A minibinder against a fungal acylphosphatase

The starting design is a 64-residue minibinder that lays its first strand along a strand of its target, an acylphosphatase from Mucoromycota, and rests its second helix on the adjoining sheet. All structures and binding effects described here are computed, and none has been measured.

Target sequence: MTRFVSLYYEVFGKVQGVWFRKYTKDKVNELKLVGYVKNTERGTVSGIAQGEREKIEIFKKWLQYEGSPSSRIDKTTLQEEEIEKVEFHGFEIKH

Starting binder sequence: QDERVVRFMVFRANGDSGVLDIDADEFRRQLRRAAGGPVTREKYMEFFSEQMAVIEAMIEAAKQ

Computed backbone of the complex, before any changes:
């Protein structure tokens, strides 16, 4: 039985008002991941990404070292676990 | 049968990092206790934030 990874994430820094959510959606669609991304009340970007381990590992590095072109990533917090099937149909930007 | 963990990770721009693995069943027990009722995504994220505080404290302790 194939196992997927479910990744909760939160990115701290200059990450709101810099198109971070748009670039996140583009990146996860490129990687064939599902879930959501949103801006938080505390000035961070957070969400869920689910899919194949290999693709999740690529996304984790993007969240740590790249982000959107105008962003500055100061800290990335992640929580992951294995799941048997994804829980979302696509990827959406939430408000 | 299989040991499953929930993995918490912090990565800072200065290179500091930390990892905490929690047994998946224990994590769910702690989460349900903290939620006090149905586990919503909001309550999950709150609990996630609490676990991150533990990880950050461990990173600071490792600096001596």
């Amino acid at each position: 039985m194939t196992r997927f990874v479910s990744l909760y994430y939160e990115v701290f820094g200059k990450v709101q008002g810099v198109w971070f959510r748009k670039y996140t959606k583009d990146k996860v669609n490129e990687l064939k991941l599902v879930g959501y991304v949103k801006n938080t009340e505390r000035g961070t970007v957070s969400g869920i990404a689910q899919g194949e381990r290999e693709k999740i590992e690529i996304f984790k590095k993007w969240l740590q070292y790249e982000g959107s072109p105008s962003s500055r990533i100061d800290k990335t917090t992640l929580q992951e676990e294995e799941i048997e099937k994804v829980e979302f149909h696509g990827f959406e930007i939430k408000h | 049968q299989d040991e499953r963990v929930v993995r918490f990770m912090v990565f800072r721009a200065n290179g500091d990092s930390g990892v905490l693995d929690i047994d998946a069943d224990e994590f769910r027990r702690q989460l349900r206790r903290a939620a006090g009722g149905p586990v919503t995504r909001e309550k999950y994220m709150e609990f996630f934030s609490e676990q991150m505080a533990v990880i950050e404290a461990m990173i600071e302790a490792a600096k001596q």

Binder residues Arg7, Met9, Phe11 and Ala13 form backbone hydrogen bonds with target Glu80, Leu78, Thr76 and Asp74, respectively. On the binder's second helix, Tyr44, Met45, Phe48 and Met52 cover the surface around target Tyr8, Thr77 and Gln79. Each mutant is made from and compared with the incumbent, the best design so far.

The first mutant changes binder phenylalanine 11 to glutamine and glutamate 56 to tryptophan, and is predicted to bind far worse. Gln11 keeps the backbone bond and hydrogen-bonds to target Tyr65, but leaves target Leu78. On the second helix, Trp56 gives up the salt bridge to target Lys75. Lost nonpolar packing, lost charge pairing or both could be responsible.

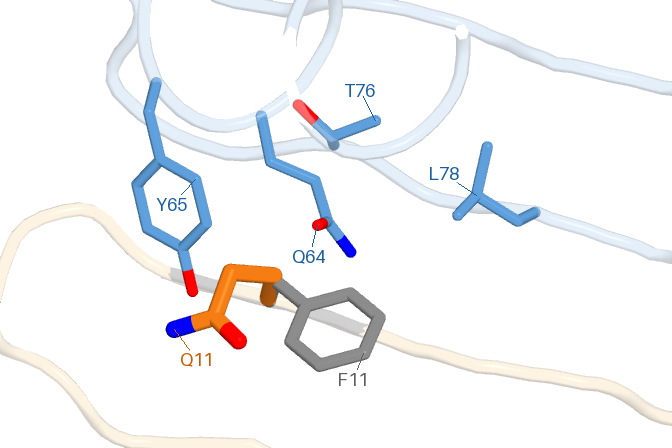
Phenylalanine 11 to glutamine near target Gln64, Tyr65 and Leu78, with the old side chain gray, the new one orange and target residues blue. These views use one predicted model apiece and draw its polar contacts as dashes; some don't hold up in repeat predictions, and the text doesn't count them.

Changing phenylalanine 11 to tyrosine and arginine 41 to alanine is predicted to be harmless, though no improvement. The tyrosine ring still lies against target Gln64 and Leu78. Ala41, on the second helix, loses contact with target Phe88 but removes a positive charge near target Lys94, effects that may cancel.

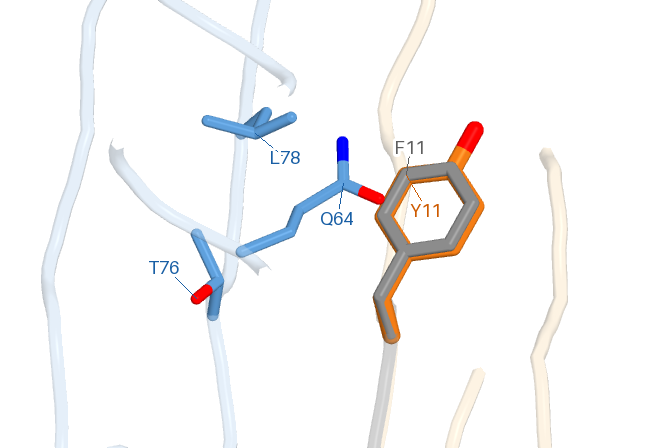
Phenylalanine 11 to tyrosine, with target Gln64, Thr76 and Leu78.

Arginine 4 to tyrosine, together with methionine 9 to isoleucine, is disfavored by the calculation. In the binder's opening loop, Tyr4 trades a like-charge approach to target Arg3 for a hydrogen bond. The shorter, branched Ile9, however, touches only target Leu78, whereas methionine also reaches Lys60 and Glu80. This lost reach may outweigh the new bond.

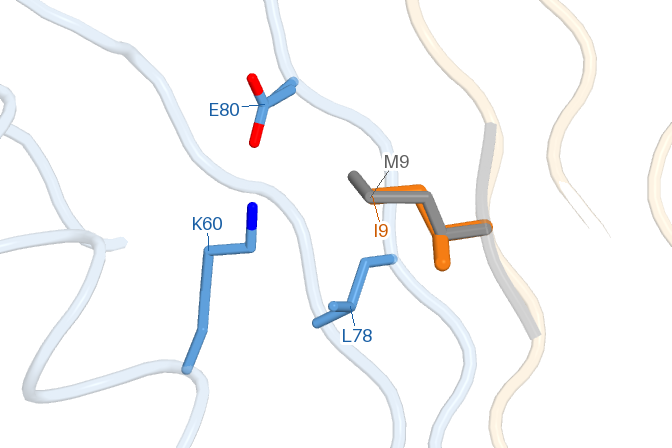
Methionine 9 to isoleucine beside target Lys60, Leu78 and Glu80.

The single replacement of valine 6 to leucine, in the binder's strand, is predicted to be neutral. Leucine keeps valine's contact with target Glu81 but not with Gln79. The salt bridge from binder Arg28 to target Glu81 also disappears, suggesting that this pair is dispensable.

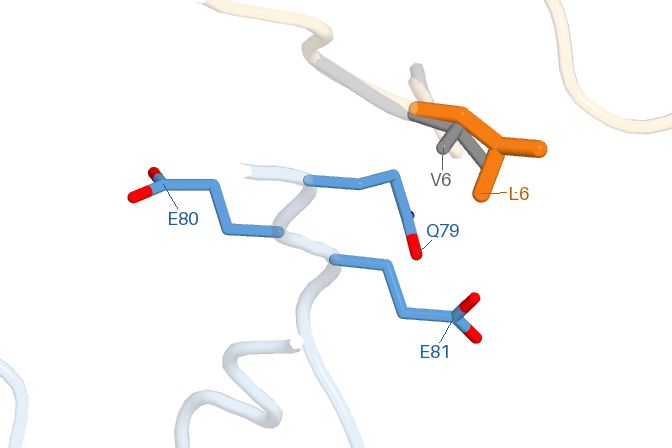
Valine 6 to leucine, with target Gln79, Glu80 and Glu81.

With valine 6 to alanine and phenylalanine 11 to tyrosine, the design is predicted to bind about as well as the incumbent. Ala6 only grazes target Gln79 and Glu81, while Tyr11 again preserves the contacts of phenylalanine. Close packing at binder position 6 seems to contribute little.

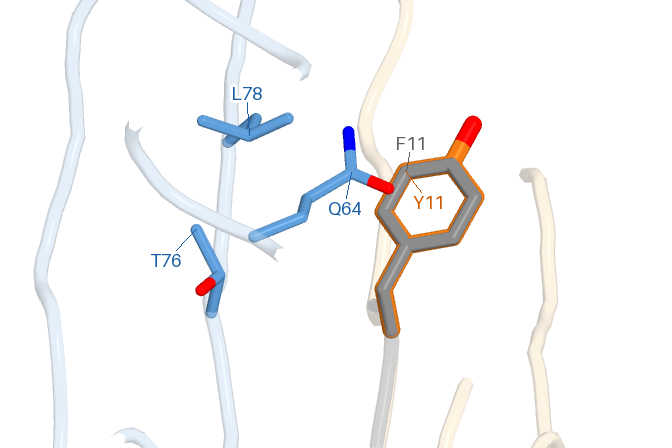
Phenylalanine 11 to tyrosine among target Gln64, Thr76 and Leu78.

The pairing of arginine 7 to tyrosine and alanine 13 to tyrosine is predicted to be severely damaging. The original residues hold opposite ends of the strand pairing, at target Glu80 and Asp74. The mutant cannot be placed reliably on the target, so there are no new contacts to explain the loss.

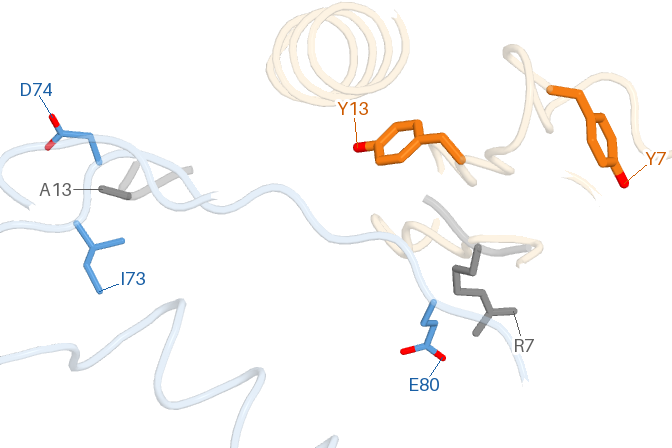
Arginine 7 to tyrosine and alanine 13 to tyrosine, overlaid on the incumbent's pose near target Ile73, Asp74 and Glu80.

Methionine 9 to tyrosine with phenylalanine 48 to serine is predicted to be tolerated, without gain. Tyr9 spans target Lys60, Leu78 and Glu80 just as methionine does, consistent with a need for reach. Ser48 surrenders the ring's packing across target Thr77 to Gln79, but touches Tyr8 and hydrogen-bonds to Gln79, perhaps in compensation.

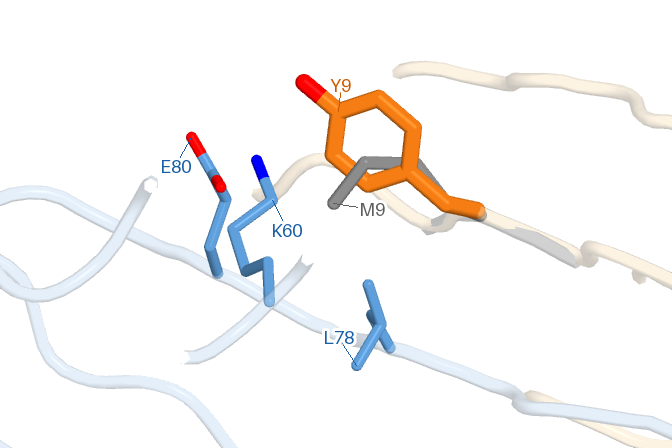
Methionine 9 to tyrosine, with target Lys60, Leu78 and Glu80.

A mutant carrying phenylalanine 8 to aspartate and phenylalanine 48 to tyrosine is predicted to bind far worse. In the incumbent, both rings meet target Gln79, one from the strand and one from the helix. No trustworthy arrangement emerges for the mutant. Burying a carboxylate or an added hydroxyl could be costly, but this is conjecture.

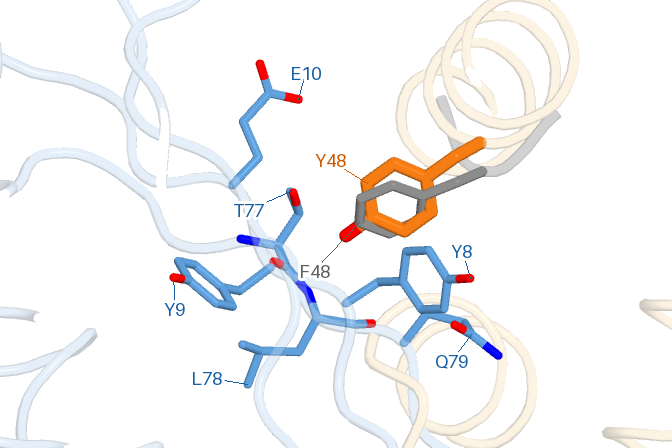
Phenylalanine 48 to tyrosine, superimposed on the incumbent's pose by target Tyr8, Thr77, Leu78 and Gln79.

Phenylalanine 27 to tyrosine with serine 49 to arginine is favored by the calculation, and this mutant becomes the incumbent. On the first helix, Phe27 has no lasting target contact, but the added hydroxyl hydrogen-bonds to target Gln79. On the second, Arg49 lies against target Arg42, which serine only brushes, despite their like charges. Either replacement could supply the gain.

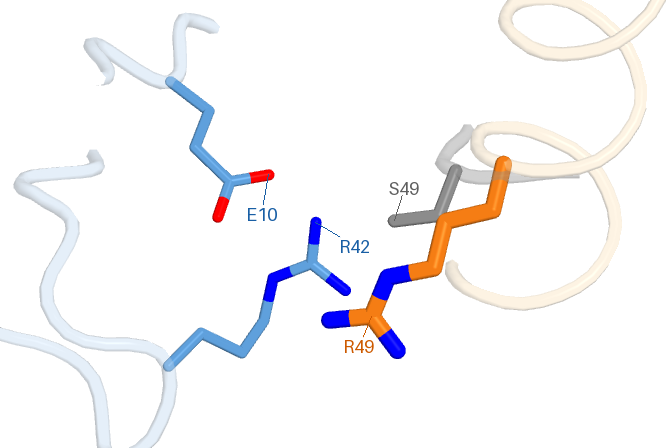
Serine 49 to arginine beside target Glu10 and Arg42.

Changing arginine 7 to proline and arginine 49 to proline is predicted to be very harmful. The binder's position becomes uncertain. Proline lacks the amide hydrogen used in strand pairing and within helices, so it plausibly disturbs both the backbone link to target Glu80 and the helix facing target Arg42.

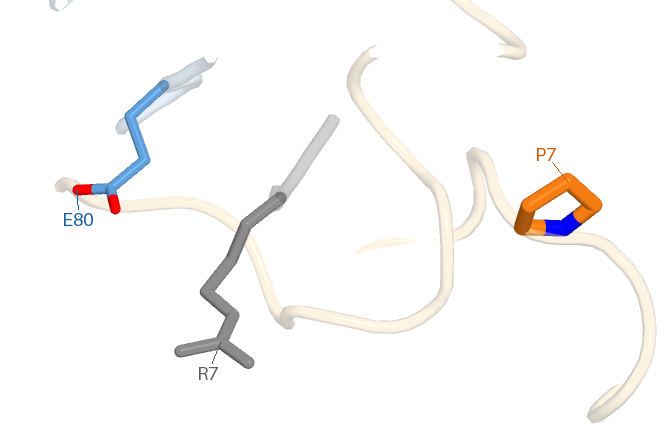
Arginine 7 to proline, laid onto the incumbent's pose next to target Glu80.

With arginine 7 to tyrosine and arginine 12 to lysine, the design is predicted to bind worse. Tyr7 keeps the backbone bond to target Glu80 and adds packing there, while Lys12 rests on target Lys75 as arginine does. The contacts show no obvious defect, although a positive charge has gone from beside the glutamate.

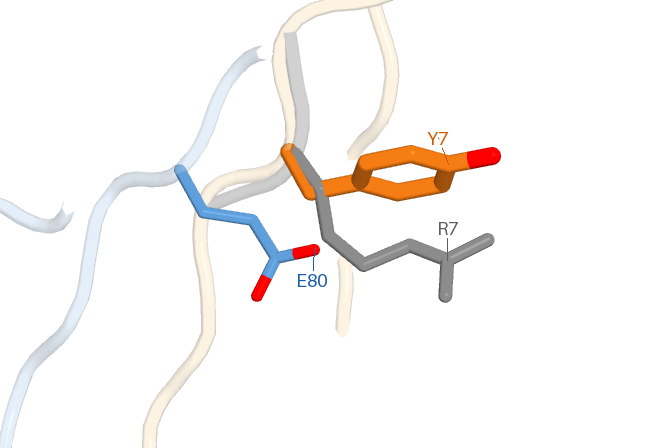
Arginine 7 to tyrosine, with target Glu80.

Phenylalanine 11 to valine plus glutamate 46 to aspartate is predicted to leave binding about the same. Val11 retains target Gln64 and the backbone bond to Thr76 but falls short of Leu78. Helix position 46 makes no persistent target contact in either form. An aromatic ring at binder position 11 thus appears optional.

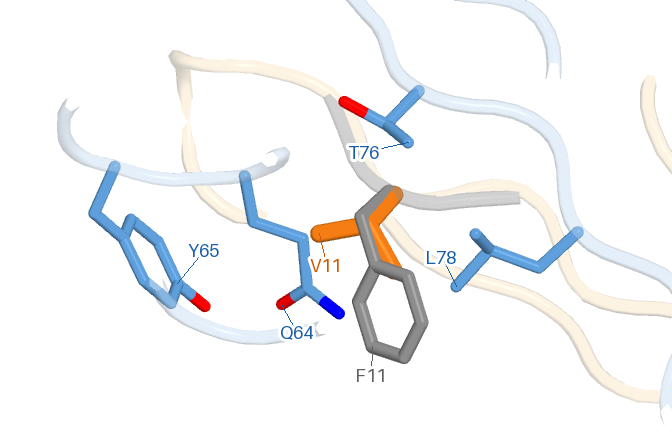
Phenylalanine 11 to valine near target Gln64, Thr76 and Leu78.

Phenylalanine 8 to proline, combined with phenylalanine 48 to tyrosine, is strongly disfavored by the calculation. The incumbent's rings lie on target Gln79, with Phe48 also on target Tyr8, whereas the mutant has no dependable placement. Proline may distort the strand, yet Tyr48 has now appeared in two such mutants and may share the blame.

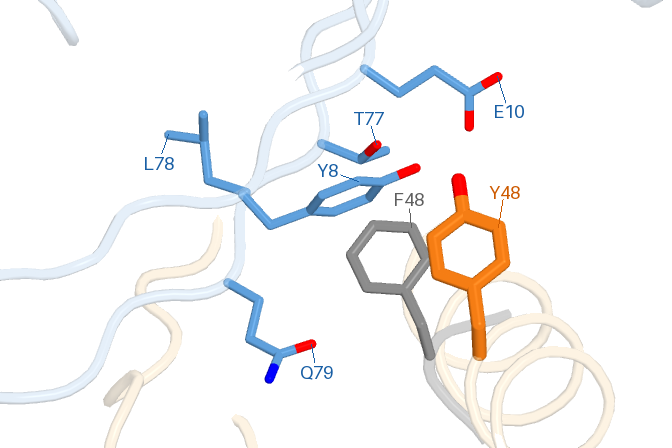
Phenylalanine 48 to tyrosine, overlaid on the incumbent's pose near target Tyr8, Glu10 and Gln79.

On its own, arginine 7 to tyrosine is predicted to be harmful. The ring again touches target Glu80 with the backbone bond intact, while binder Tyr27 loses its bond to target Gln79 and binder Met9 leaves target Lys60. Here the cost belongs to one replacement, possibly through weaker attraction to the acidic target strand, though Arg7 shows no salt bridge.

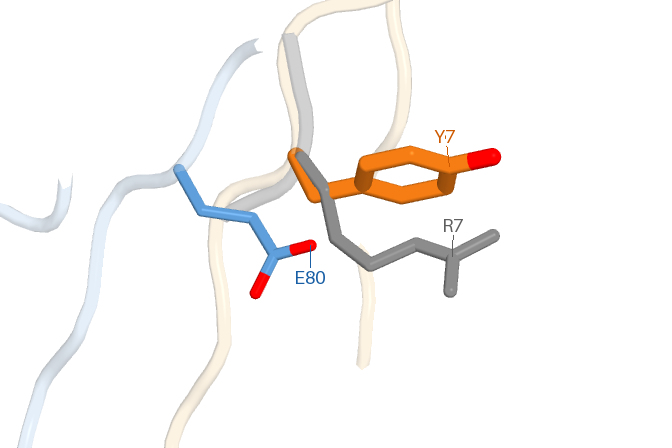
Arginine 7 to tyrosine opposite target Glu80.

Valine 6 to phenylalanine with phenylalanine 11 to arginine is predicted to be highly damaging. Arg11 hydrogen-bonds to target Tyr65 and the backbone of Gln64, leaving Leu78. Phe6 touches only target Glu81, and the bond from binder Tyr27 to target Gln79 is lost. As with glutamine, new polar bonds at position 11 may be a poor exchange for nonpolar surface.

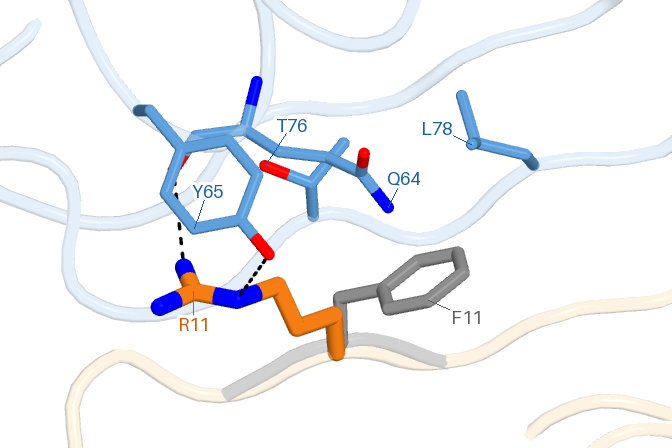
Phenylalanine 11 to arginine, with target Gln64, Tyr65 and Leu78.

The mutant with valine 6 to asparagine and arginine 12 to glutamate is predicted to bind much worse. Asn6 gains hydrogen bonds to target Gln79 and Glu81, while binder Tyr27 loses its own to Gln79. Glu12 touches target Lys75 without forming a salt bridge. The new polar groups may not repay the cost of shedding water.

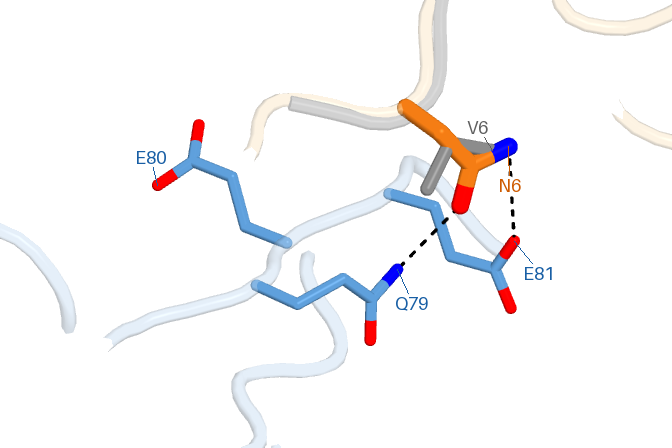
Valine 6 to asparagine beside target Gln79, Glu80 and Glu81.

Tyrosine 44 to alanine, alone, is predicted to be advantageous and is carried forward. The tyrosine's hydrogen bond to target Gln79 goes, and alanine settles against target Tyr8. Binder Tyr27, Arg41 and Met45 gain packing on target Gln79, Phe88 and Ile48, respectively. Removing a bulky side chain probably lets the second helix fit the sheet more closely.

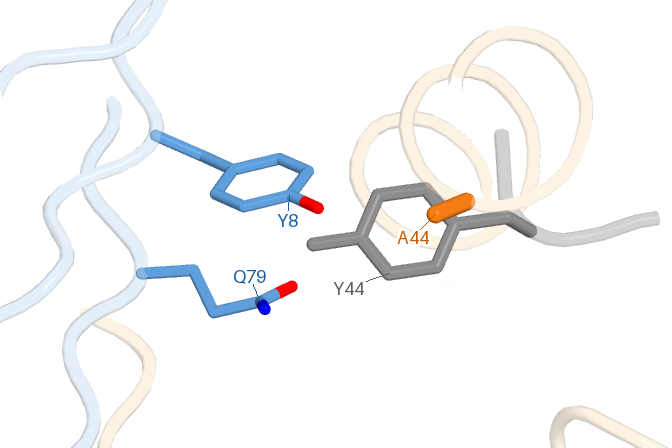
Tyrosine 44 to alanine, with target Tyr8 and Gln79.

Methionine 52 to alanine with isoleucine 55 to valine is predicted to be helpful, giving a new incumbent. Ala52 still touches target Thr77, and position 55 has no stable target contact before or after. No added contact explains the gain, although alanine's small size and preference for helices may suit this spot.

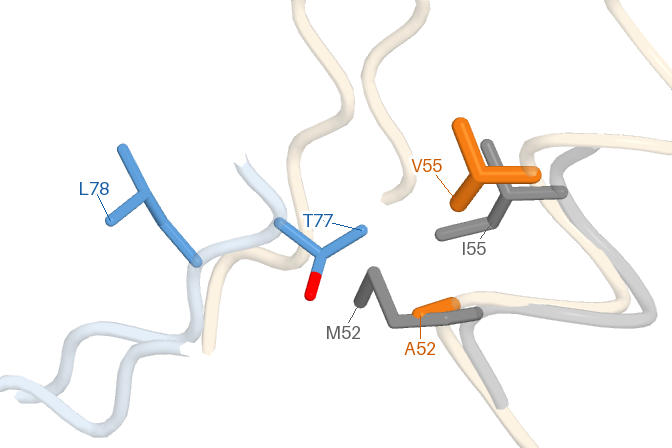
Methionine 52 to alanine and isoleucine 55 to valine, with target Thr77 and Leu78.

Arginine 7 to lysine is predicted to be harmless but no better, so the incumbent stays. Lysine keeps the backbone bond to target Glu80 and lies against that residue. Tyrosine makes the same contacts and fares worse, which points to positive charge as the useful property here.

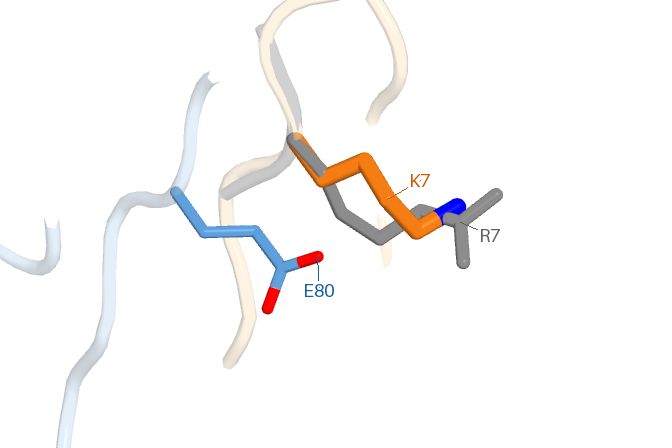
Arginine 7 to lysine next to target Glu80.

The best design overall carries phenylalanine 27 to tyrosine, tyrosine 44 to alanine, serine 49 to arginine, methionine 52 to alanine and isoleucine 55 to valine. It is predicted to bind far better than the start. In its confidently modelled interface, binder Arg49 also forms a salt bridge with target Glu10.

Final binder sequence: QDERVVRFMVFRANGDSGVLDIDADEYRRQLRRAAGGPVTREKAMEFFREQAAVVEAMIEAAKQ

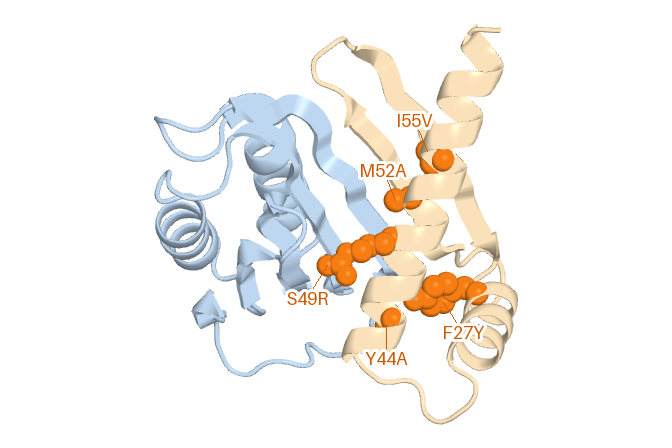
The whole final complex, with the target pale blue, the binder pale orange and side chains that differ from the start as orange spheres.

Against this target, the predictions favor an unbroken backbone pairing from binder positions 7 to 13 along target Glu80 to Asp74. They prefer a positive side chain at 7, one as far-reaching as methionine or tyrosine at 9, and a largely nonpolar one at 11, where phenylalanine, tyrosine and valine all serve. Position 6 accepts alanine, valine or leucine.

Over the target's sheet, they favor alanine at binder position 44 and, as parts of paired replacements, alanine at 52, tyrosine at 27 toward target Gln79 and arginine at 49 toward target Glu10. The best design also retains Phe8, Phe48 and the salt bridge from its Glu56 to target Lys75. The calculation disfavors tyrosine at 7. Less certainly, because these were seen only in double mutants, it disfavors proline in the strand or second helix, aspartate at 8, tyrosine at 48 and long polar side chains at 11.